The surface that the binder covered on its target, a WSC domain-containing protein from Apiospora, consisted mainly of loops and a short helix, with two phenylalanines set among smaller and polar residues.

Target sequence: MFKSQALIALAAIGSATLAFAAERSIGCFPSPDVQGFVDQGPNVFQSVGLCHSECETAGFPAFALNGTSCGCAQLDNVPGAEHEVDAAHCDTPCPGFASEKCGGKGGFVSVYTI

Starting minibinder, 80 residues: QFTKEDEEKLKEVLEEMASDPKYQKYAEQMLKILPYQKKKHPKDPSPYIKPMAEALLNADKELGIFSPEQKAALEALLAQ

Modelled complex:
């Protein structure tokens, strides 16, 4: 007689339909206000998707972009809203995905959470 | 509108680029964008074909990467 069969049948329903979890833009920030991000090294074809994937794999819930640079961080290092500047400052097209912004010239950084 | 055939044309350009040792690392970085974008847009390549093709043509202006045939293929994707 199998006593433990009833506990297993309900667990399988939720695991077959993993939804894609898109990143969320926090905003554009001056570079001095974006501290504690771990540099992932440059990518010639940097993009939001590439940096998201790298930081998620590394176990970080936040990431930041400037040109070819990607950095990962804990949520505690995400700059506060009082440091946010107008999105027009983050006007550098991502070199790997031209419709995305990868920070801006003059020391501006695009920040996201996963 | 873009189809799966248009995505295959883009991927073919990237794979040809990857066969050149000079550009292999760059092509591989760009090829990593496709699986992410396909997860985000599983039924429709339209949101990512143009931005990726534009990024490749922008890189070509600085580095001189592509043959005339490859450049024409990327430009055709942007013209749609």

The binder's second and third helices made most of the contacts, around target F45 and F97. Each mutant was compared with the reference, the best design up to that point. All structures and effects here came from computational prediction, and real binding may differ.

## Mutant 1

Q37→R was predicted to diminish binding. The binder's Q37, in helix 2, had rested against target F97. Arginine is longer and positively charged, but the mutant could not be placed reliably on the target, so its contacts offered no explanation.

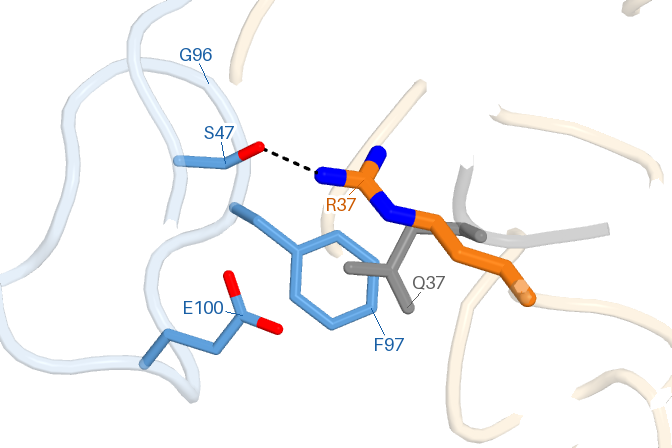
Q37→R near target S47, F97 and E100, with the old side chain in gray, the new one in orange and target residues in blue. Each close-up shows one of several predicted models, with close polar atoms joined by dashes; only those that persist from model to model count as bonds in the text.

## Mutant 2

With Q29→N + P51→N + E54→I, predicted binding fell steeply. In helix 2, binder Q29 had hydrogen-bonded to target N43. In helix 3, P51 had lain against target F97 and S99, with a backbone hydrogen bond to target A98, which binder E54 also touched. No dependable arrangement emerged, and the blame could not be divided.

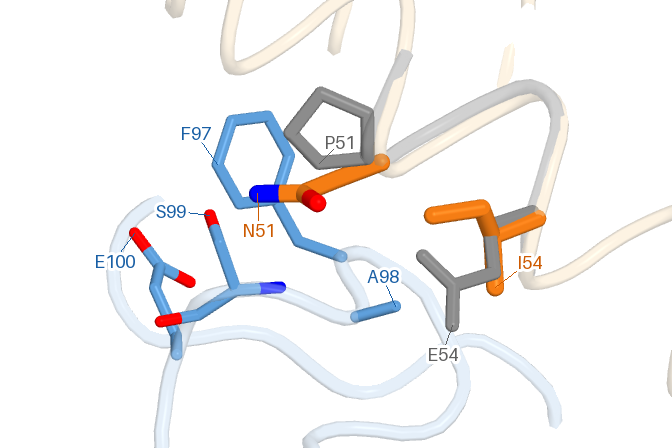
P51→N and E54→I beside target F97, A98 and S99.

## Mutant 3

P51→F + E54→M + A55→R was expected to weaken binding. All three lay in helix 3, facing the target's G96–S99 loop, with binder A55 directly against target G96. Larger side chains may have crowded this close approach, though the modelled complex was too uncertain to show it.

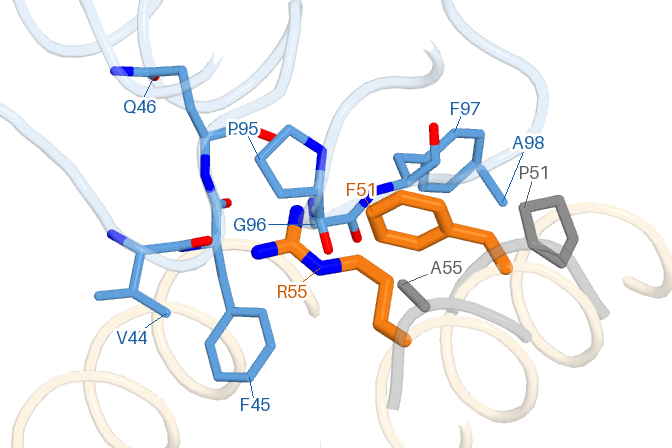
A55→R and P51→F near target F45, G96 and F97.

## Mutant 4

On its own, Q29→A was predicted to diminish binding greatly. Alanine lacks the amide that had hydrogen-bonded to target N43, and the binder no longer had a clear position. The starting design seemed to depend on this polar contact.

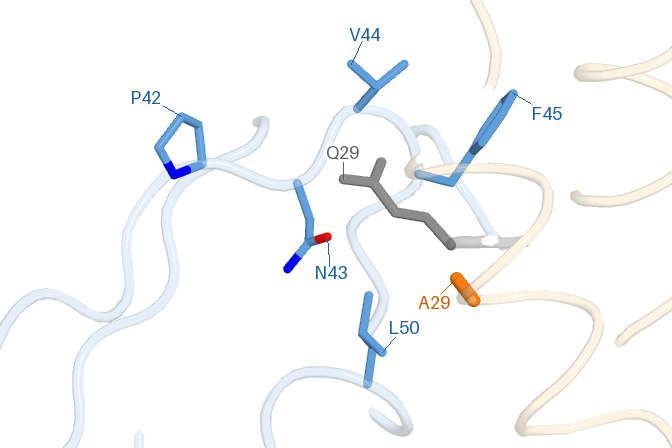
Q29→A near target N43, V44 and F45.

## Mutant 5

Y36→M lowered predicted binding. This helix 2 tyrosine had touched target F20 and G49 and hydrogen-bonded to target E23. Methionine has neither ring nor hydroxyl, and either loss could have mattered, since the mutant's placement was unresolved.

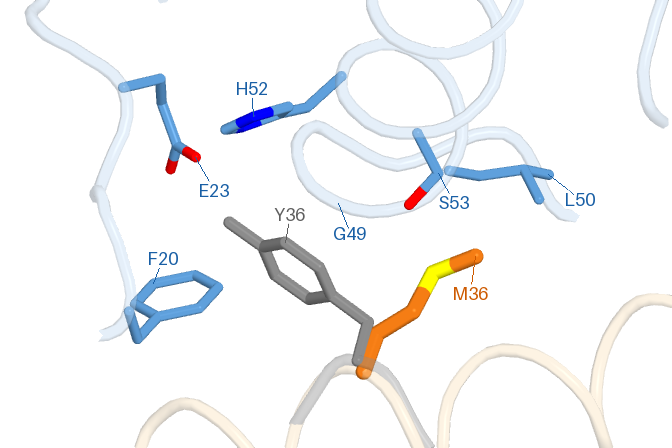
Y36→M among target F20, E23 and G49.

## Mutant 6

For Y26→F + Q29→F + I33→W, the prediction was a large loss of binding. These helix 2 positions had met the target at V44 and F45, at N43, and at G96 and F97, respectively. No trustworthy complex resulted. Losing the glutamine's amide or adding tryptophan's bulk were both plausible causes.

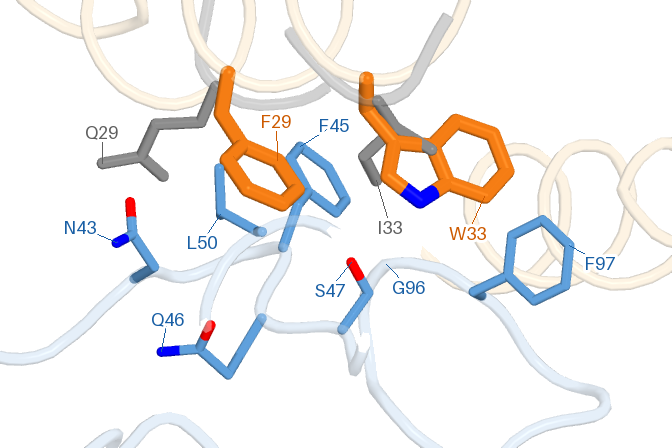
Q29→F and I33→W near target N43, F45, G96 and F97.

## Mutant 7

Q29→M was predicted to diminish binding sharply, and left the binding geometry undefined. Methionine is about as long as glutamine but cannot replace its hydrogen bond to target N43. Together with the alanine result, this suggested that the starting design needed the amide itself.

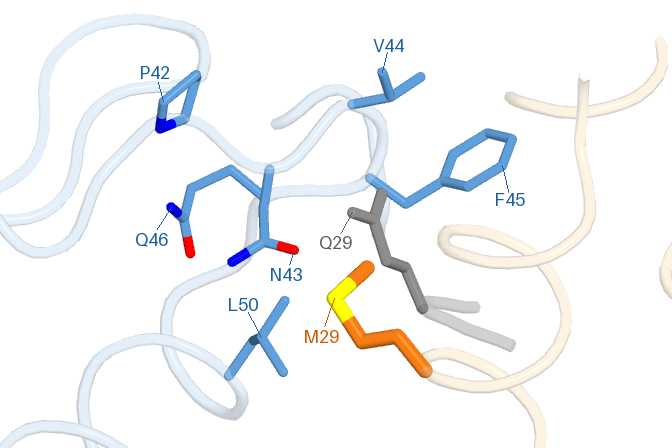
Q29→M beside target N43 and F45.

## Mutant 8

M17→G + A55→F + L56→V brought a severe drop in predicted binding. Binder M17, in helix 1, and L56, in helix 3, had both touched target F45. The mutant trimmed both while putting a ring where alanine had met target G96. Any of these could have upset the fit, and no reliable model distinguished them.

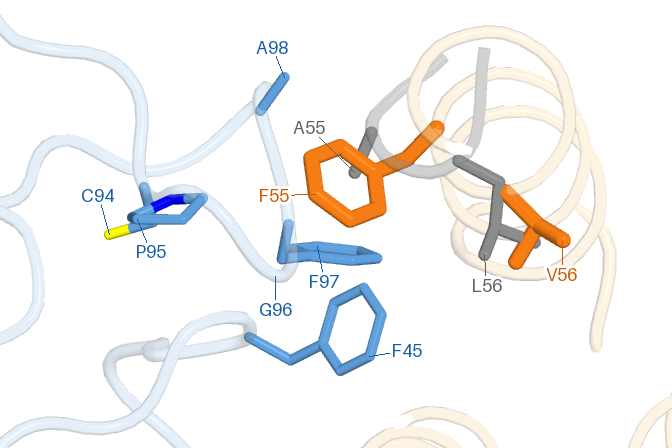
A55→F and L56→V near target F45, P95 and G96.

## Mutant 9

Binding was expected to be much weaker with P51→I + E54→R + A55→L. The helix 3 face that had met the target's G96–S99 loop became bulkier and exchanged a negative charge for a positive one. Crowding was again possible, but the new contacts could not be determined. The starting design remained the reference.

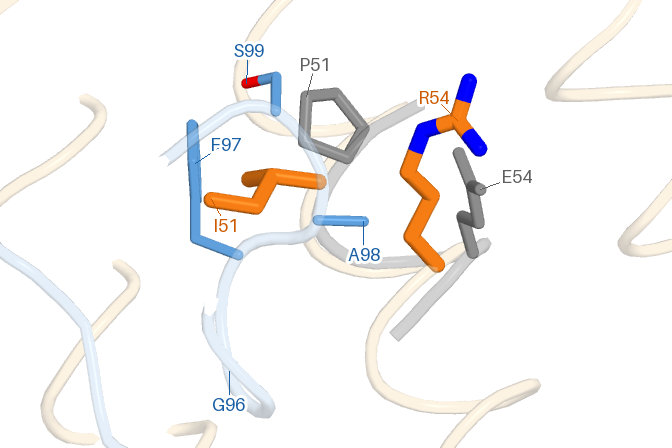
E54→R and P51→I along target G96, F97, A98 and S99.

## Mutant 10

Y26→F + I33→D + F66→L was predicted to boost binding greatly, and this mutant became the reference. Binder I33 had lain against target G96 and F97, whereas D33 hydrogen-bonded to target S47 and touched G49. Binder F26 kept the tyrosine's contacts with target V44 and F45, and loop position 66 made no lasting contact before or after.

Elsewhere, binder Q29 gained a hydrogen bond to the target F45 backbone, binder A55 reached that residue too, and binder K32 formed a salt bridge with target E54. Binder M17 left target F45, M30 left target G96, and P51 lost its backbone bond to target A98. The aspartate was the likeliest contributor, because its carboxylate suits a serine hydroxyl, but it was never tested alone.

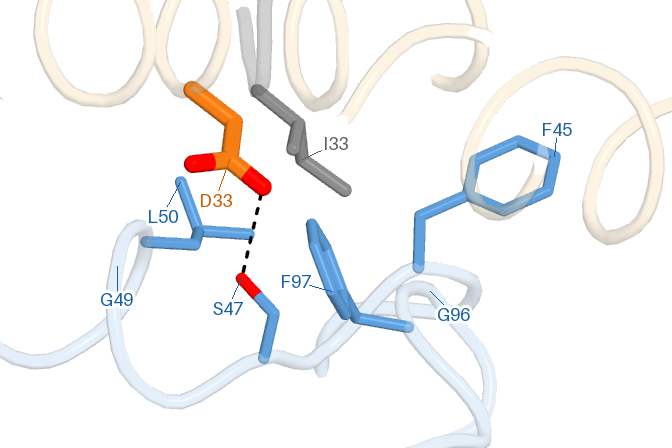
I33→D near target S47, G49, G96 and F97.

## Mutant 11

F26→Y + Q29→Y + P47→A reduced predicted binding. Binder position 26 kept its partners, and position 47, in a loop, only grazed target F97 either way. Binder Q29 had touched target N43, F45 and L50 and hydrogen-bonded to the backbone of V44 and F45, whereas tyrosine touched only N43. That loss, with the broken salt bridge from binder K32, may have outweighed gains such as a hydrogen bond from binder Y36 to target H52.

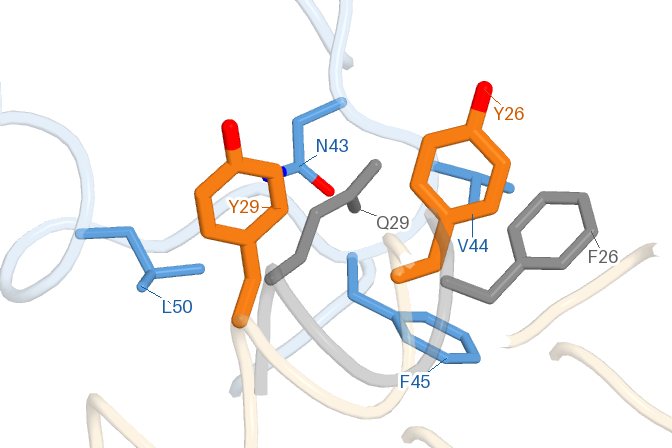
Q29→Y and F26→Y beside target N43, V44, F45 and L50.

## Mutant 12

The single substitution P51→R was predicted to diminish binding drastically. Proline had sat against target F97, and with arginine no convincing complex was found. A compact, rigid residue probably suited both the aromatic ring and the early part of helix 3, consistent with the earlier losses involving this position.

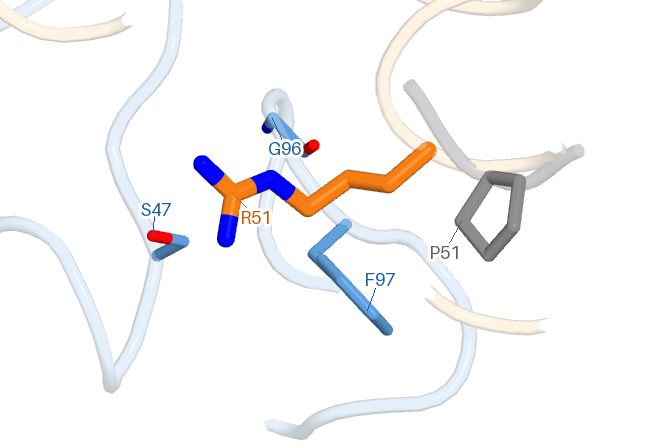
P51→R near target G96 and F97.

## Mutant 13

After F26→Y + Q37→L + Y48→D, predicted binding was far weaker. Binder Q37 and the loop residue Y48 had both touched target F97, and aspartate is a poor partner for a nonpolar ring. Tyrosine at binder position 26 had previously kept its contacts, so suspicion fell on the other substitutions, although the mutant's placement was unreliable.

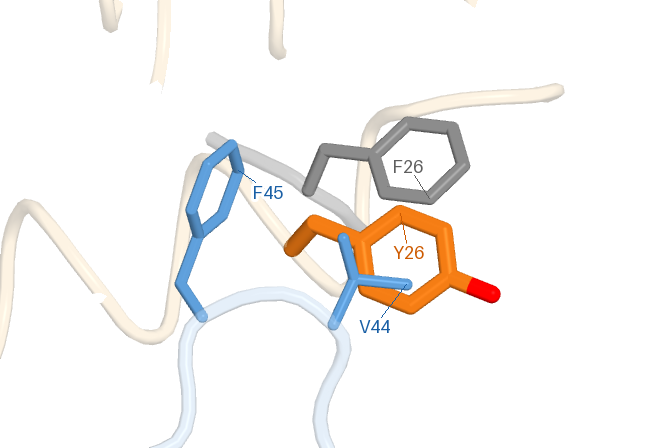
F26→Y beside target V44 and F45.

## Mutant 14

K32→R + A55→L + L56→Y was expected to impair binding severely. Binder K32 had touched target L50 and paired with target E54, and arginine kept that charge. Binder A55 and L56 had both fitted against target F45, so enlarging them may have overfilled the space. No firm structure was available to confirm this.

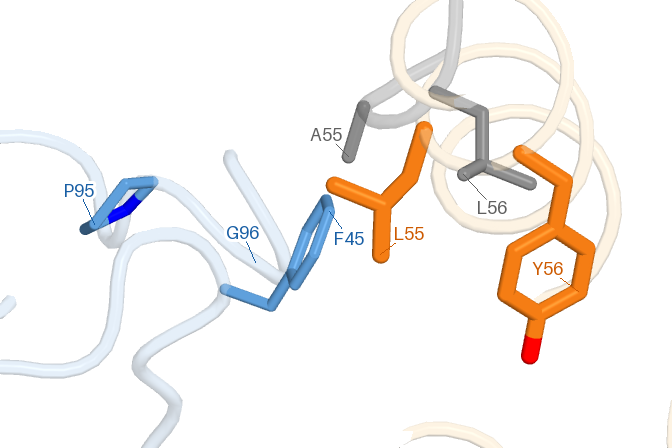
A55→L and L56→Y near target F45, P95 and G96.

## Mutant 15

Q37→R, this time on the reference carrying D33, was predicted to boost binding strongly and was carried forward. Arginine kept the glutamine's contact with target F97 while adding a hydrogen bond to target S47 and a salt bridge to target E100. Its long chain can lie along a ring and still deliver a charge beyond it.

The same substitution had lowered predicted binding in mutant 1, so its value depended on the surrounding sequence. Perhaps binder D33, which shared target S47, provided a more favorable setting than isoleucine.

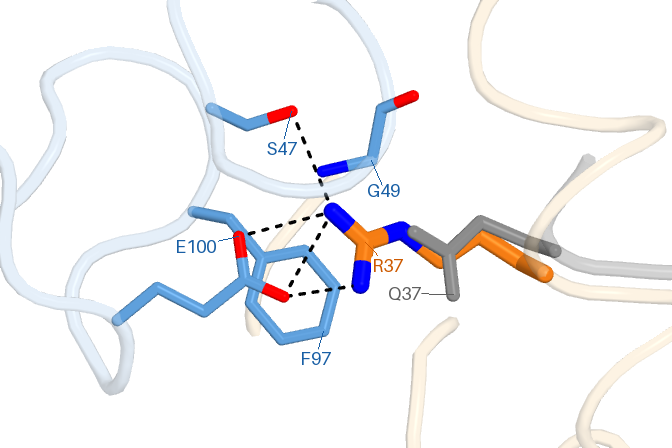
Q37→R among target S47, F97 and E100.

## Mutant 16

A large fall in predicted binding followed Q29→Y + M30→T + M52→V. Besides replacing the glutamine that bonded to the target backbone, this shortened binder M30, against target F45, and M52, against target F97. The shorter, branched side chains may have left gaps at both rings, but the complex was too poorly defined to tell.

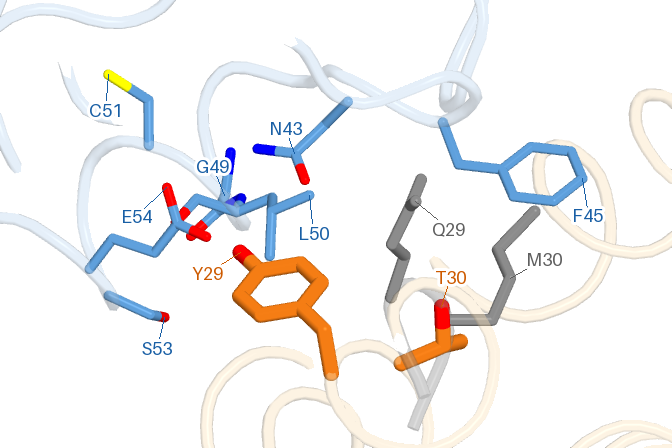
Q29→Y and M30→T near target N43, F45 and L50.

## Mutant 17

F26→Y + Q29→A + K32→I was predicted to boost binding, giving a new reference. Binder Y26 still touched target V44 and F45. Binder A29 gave up the glutamine's hydrogen bonds and kept only the contact with target F45. Isoleucine took over from lysine against target L50, while binder D33 lost touch with that leucine.

A nonpolar partner for target L50 may have helped, but the contacts did not clearly explain the gain. Q29→A had been very costly in the starting design's predictions, so the glutamine was apparently dispensable only in this later context.

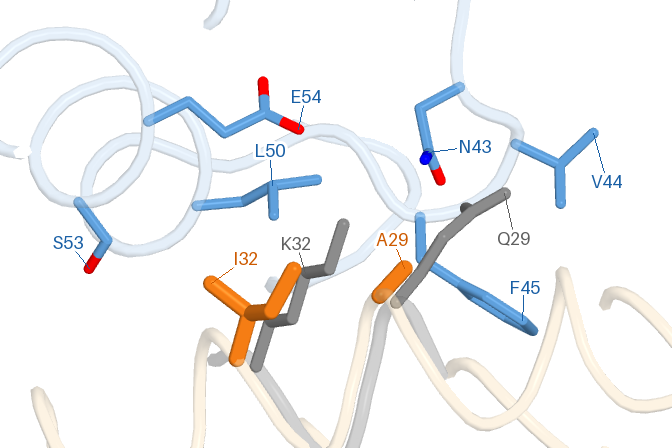
Q29→A and K32→I near target N43, F45 and L50.

## Mutant 18

R37→Y was predicted to diminish binding. Tyrosine still touched target F97 and hydrogen-bonded to target E100 and the G49 backbone, but lost arginine's salt bridge and its bond to target S47. Binder K40 paired with target E100 instead, binder D33 shifted from target G49 to L50, and binder L63 left target V44. The new contacts apparently could not replace those of a well-placed positive charge.

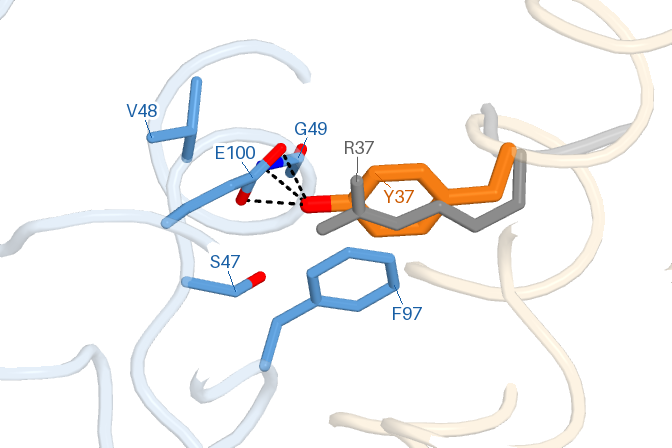
R37→Y among target S47, G49, F97 and E100.

## Mutant 19

F2→Y + K11→A + K39→R left predicted binding essentially unchanged, and the reference was kept. Binder positions 2 and 11, in a loop and helix 1, had no persistent target contact in either form. In helix 2, R39 touched target F20 and formed a salt bridge with target E56, where lysine had held no steady contact. These peripheral additions seemed to count for little.

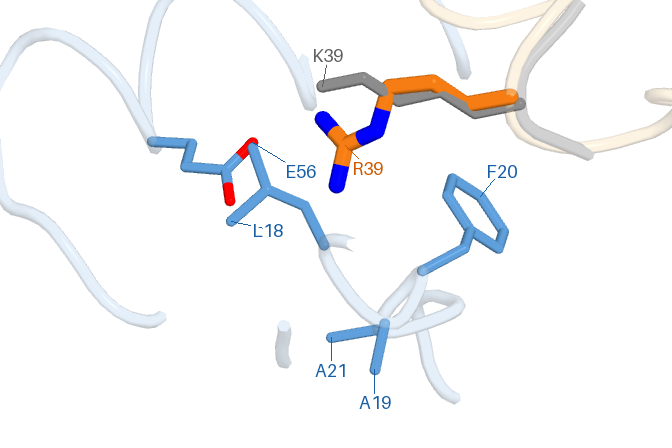
K39→R near target F20 and E56.

## The final design and what the target favored

Mutant 17 was the best overall, with a confidently modelled interface and much stronger predicted binding than the start. It carried Q29→A + K32→I + I33→D + Q37→R + F66→L, with tyrosine restored at position 26.

Final sequence: QFTKEDEEKLKEVLEEMASDPKYQKYAEAMLIDLPYRKKKHPKDPSPYIKPMAEALLNADKELGILSPEQKAALEALLAQ

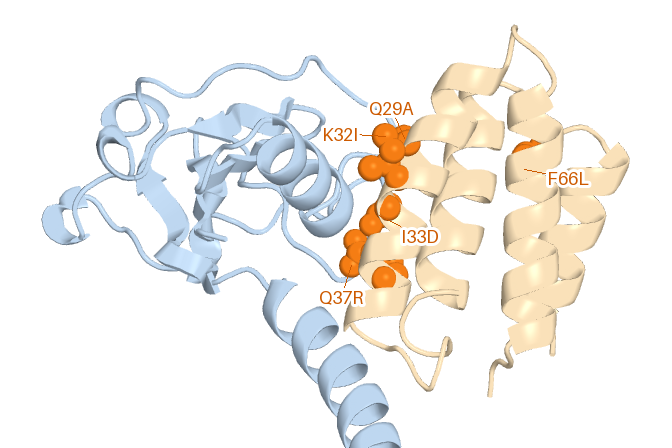
The final complex, with the target in pale blue, the binder in pale orange and side chains that differ from the start as orange spheres.

The predictions favored nonpolar cover for both target phenylalanines. Target F45 was surrounded by binder Y26, A29, M30, A55, L56, A59 and I65, with either tyrosine or phenylalanine serving at 26. Target F97 was met by binder R37, Y48, P51 and M52, and target L50 by binder I32.

They also favored specific polar partners: aspartate at binder position 33 for target S47 and, in that background, arginine at 37 for target S47 and E100. Binder Y36 and K40 engaged target E23.

The predictions argued against replacing binder P51, Y36 or the established R37. They also disfavored enlarging A55 or trimming the nonpolar residues around the rings, though those changes were only tested in combinations. At binder position 29, larger aromatics appeared only in mutants with weaker predicted binding, and alanine was favored only alongside I32, with D33 and R37 already in place.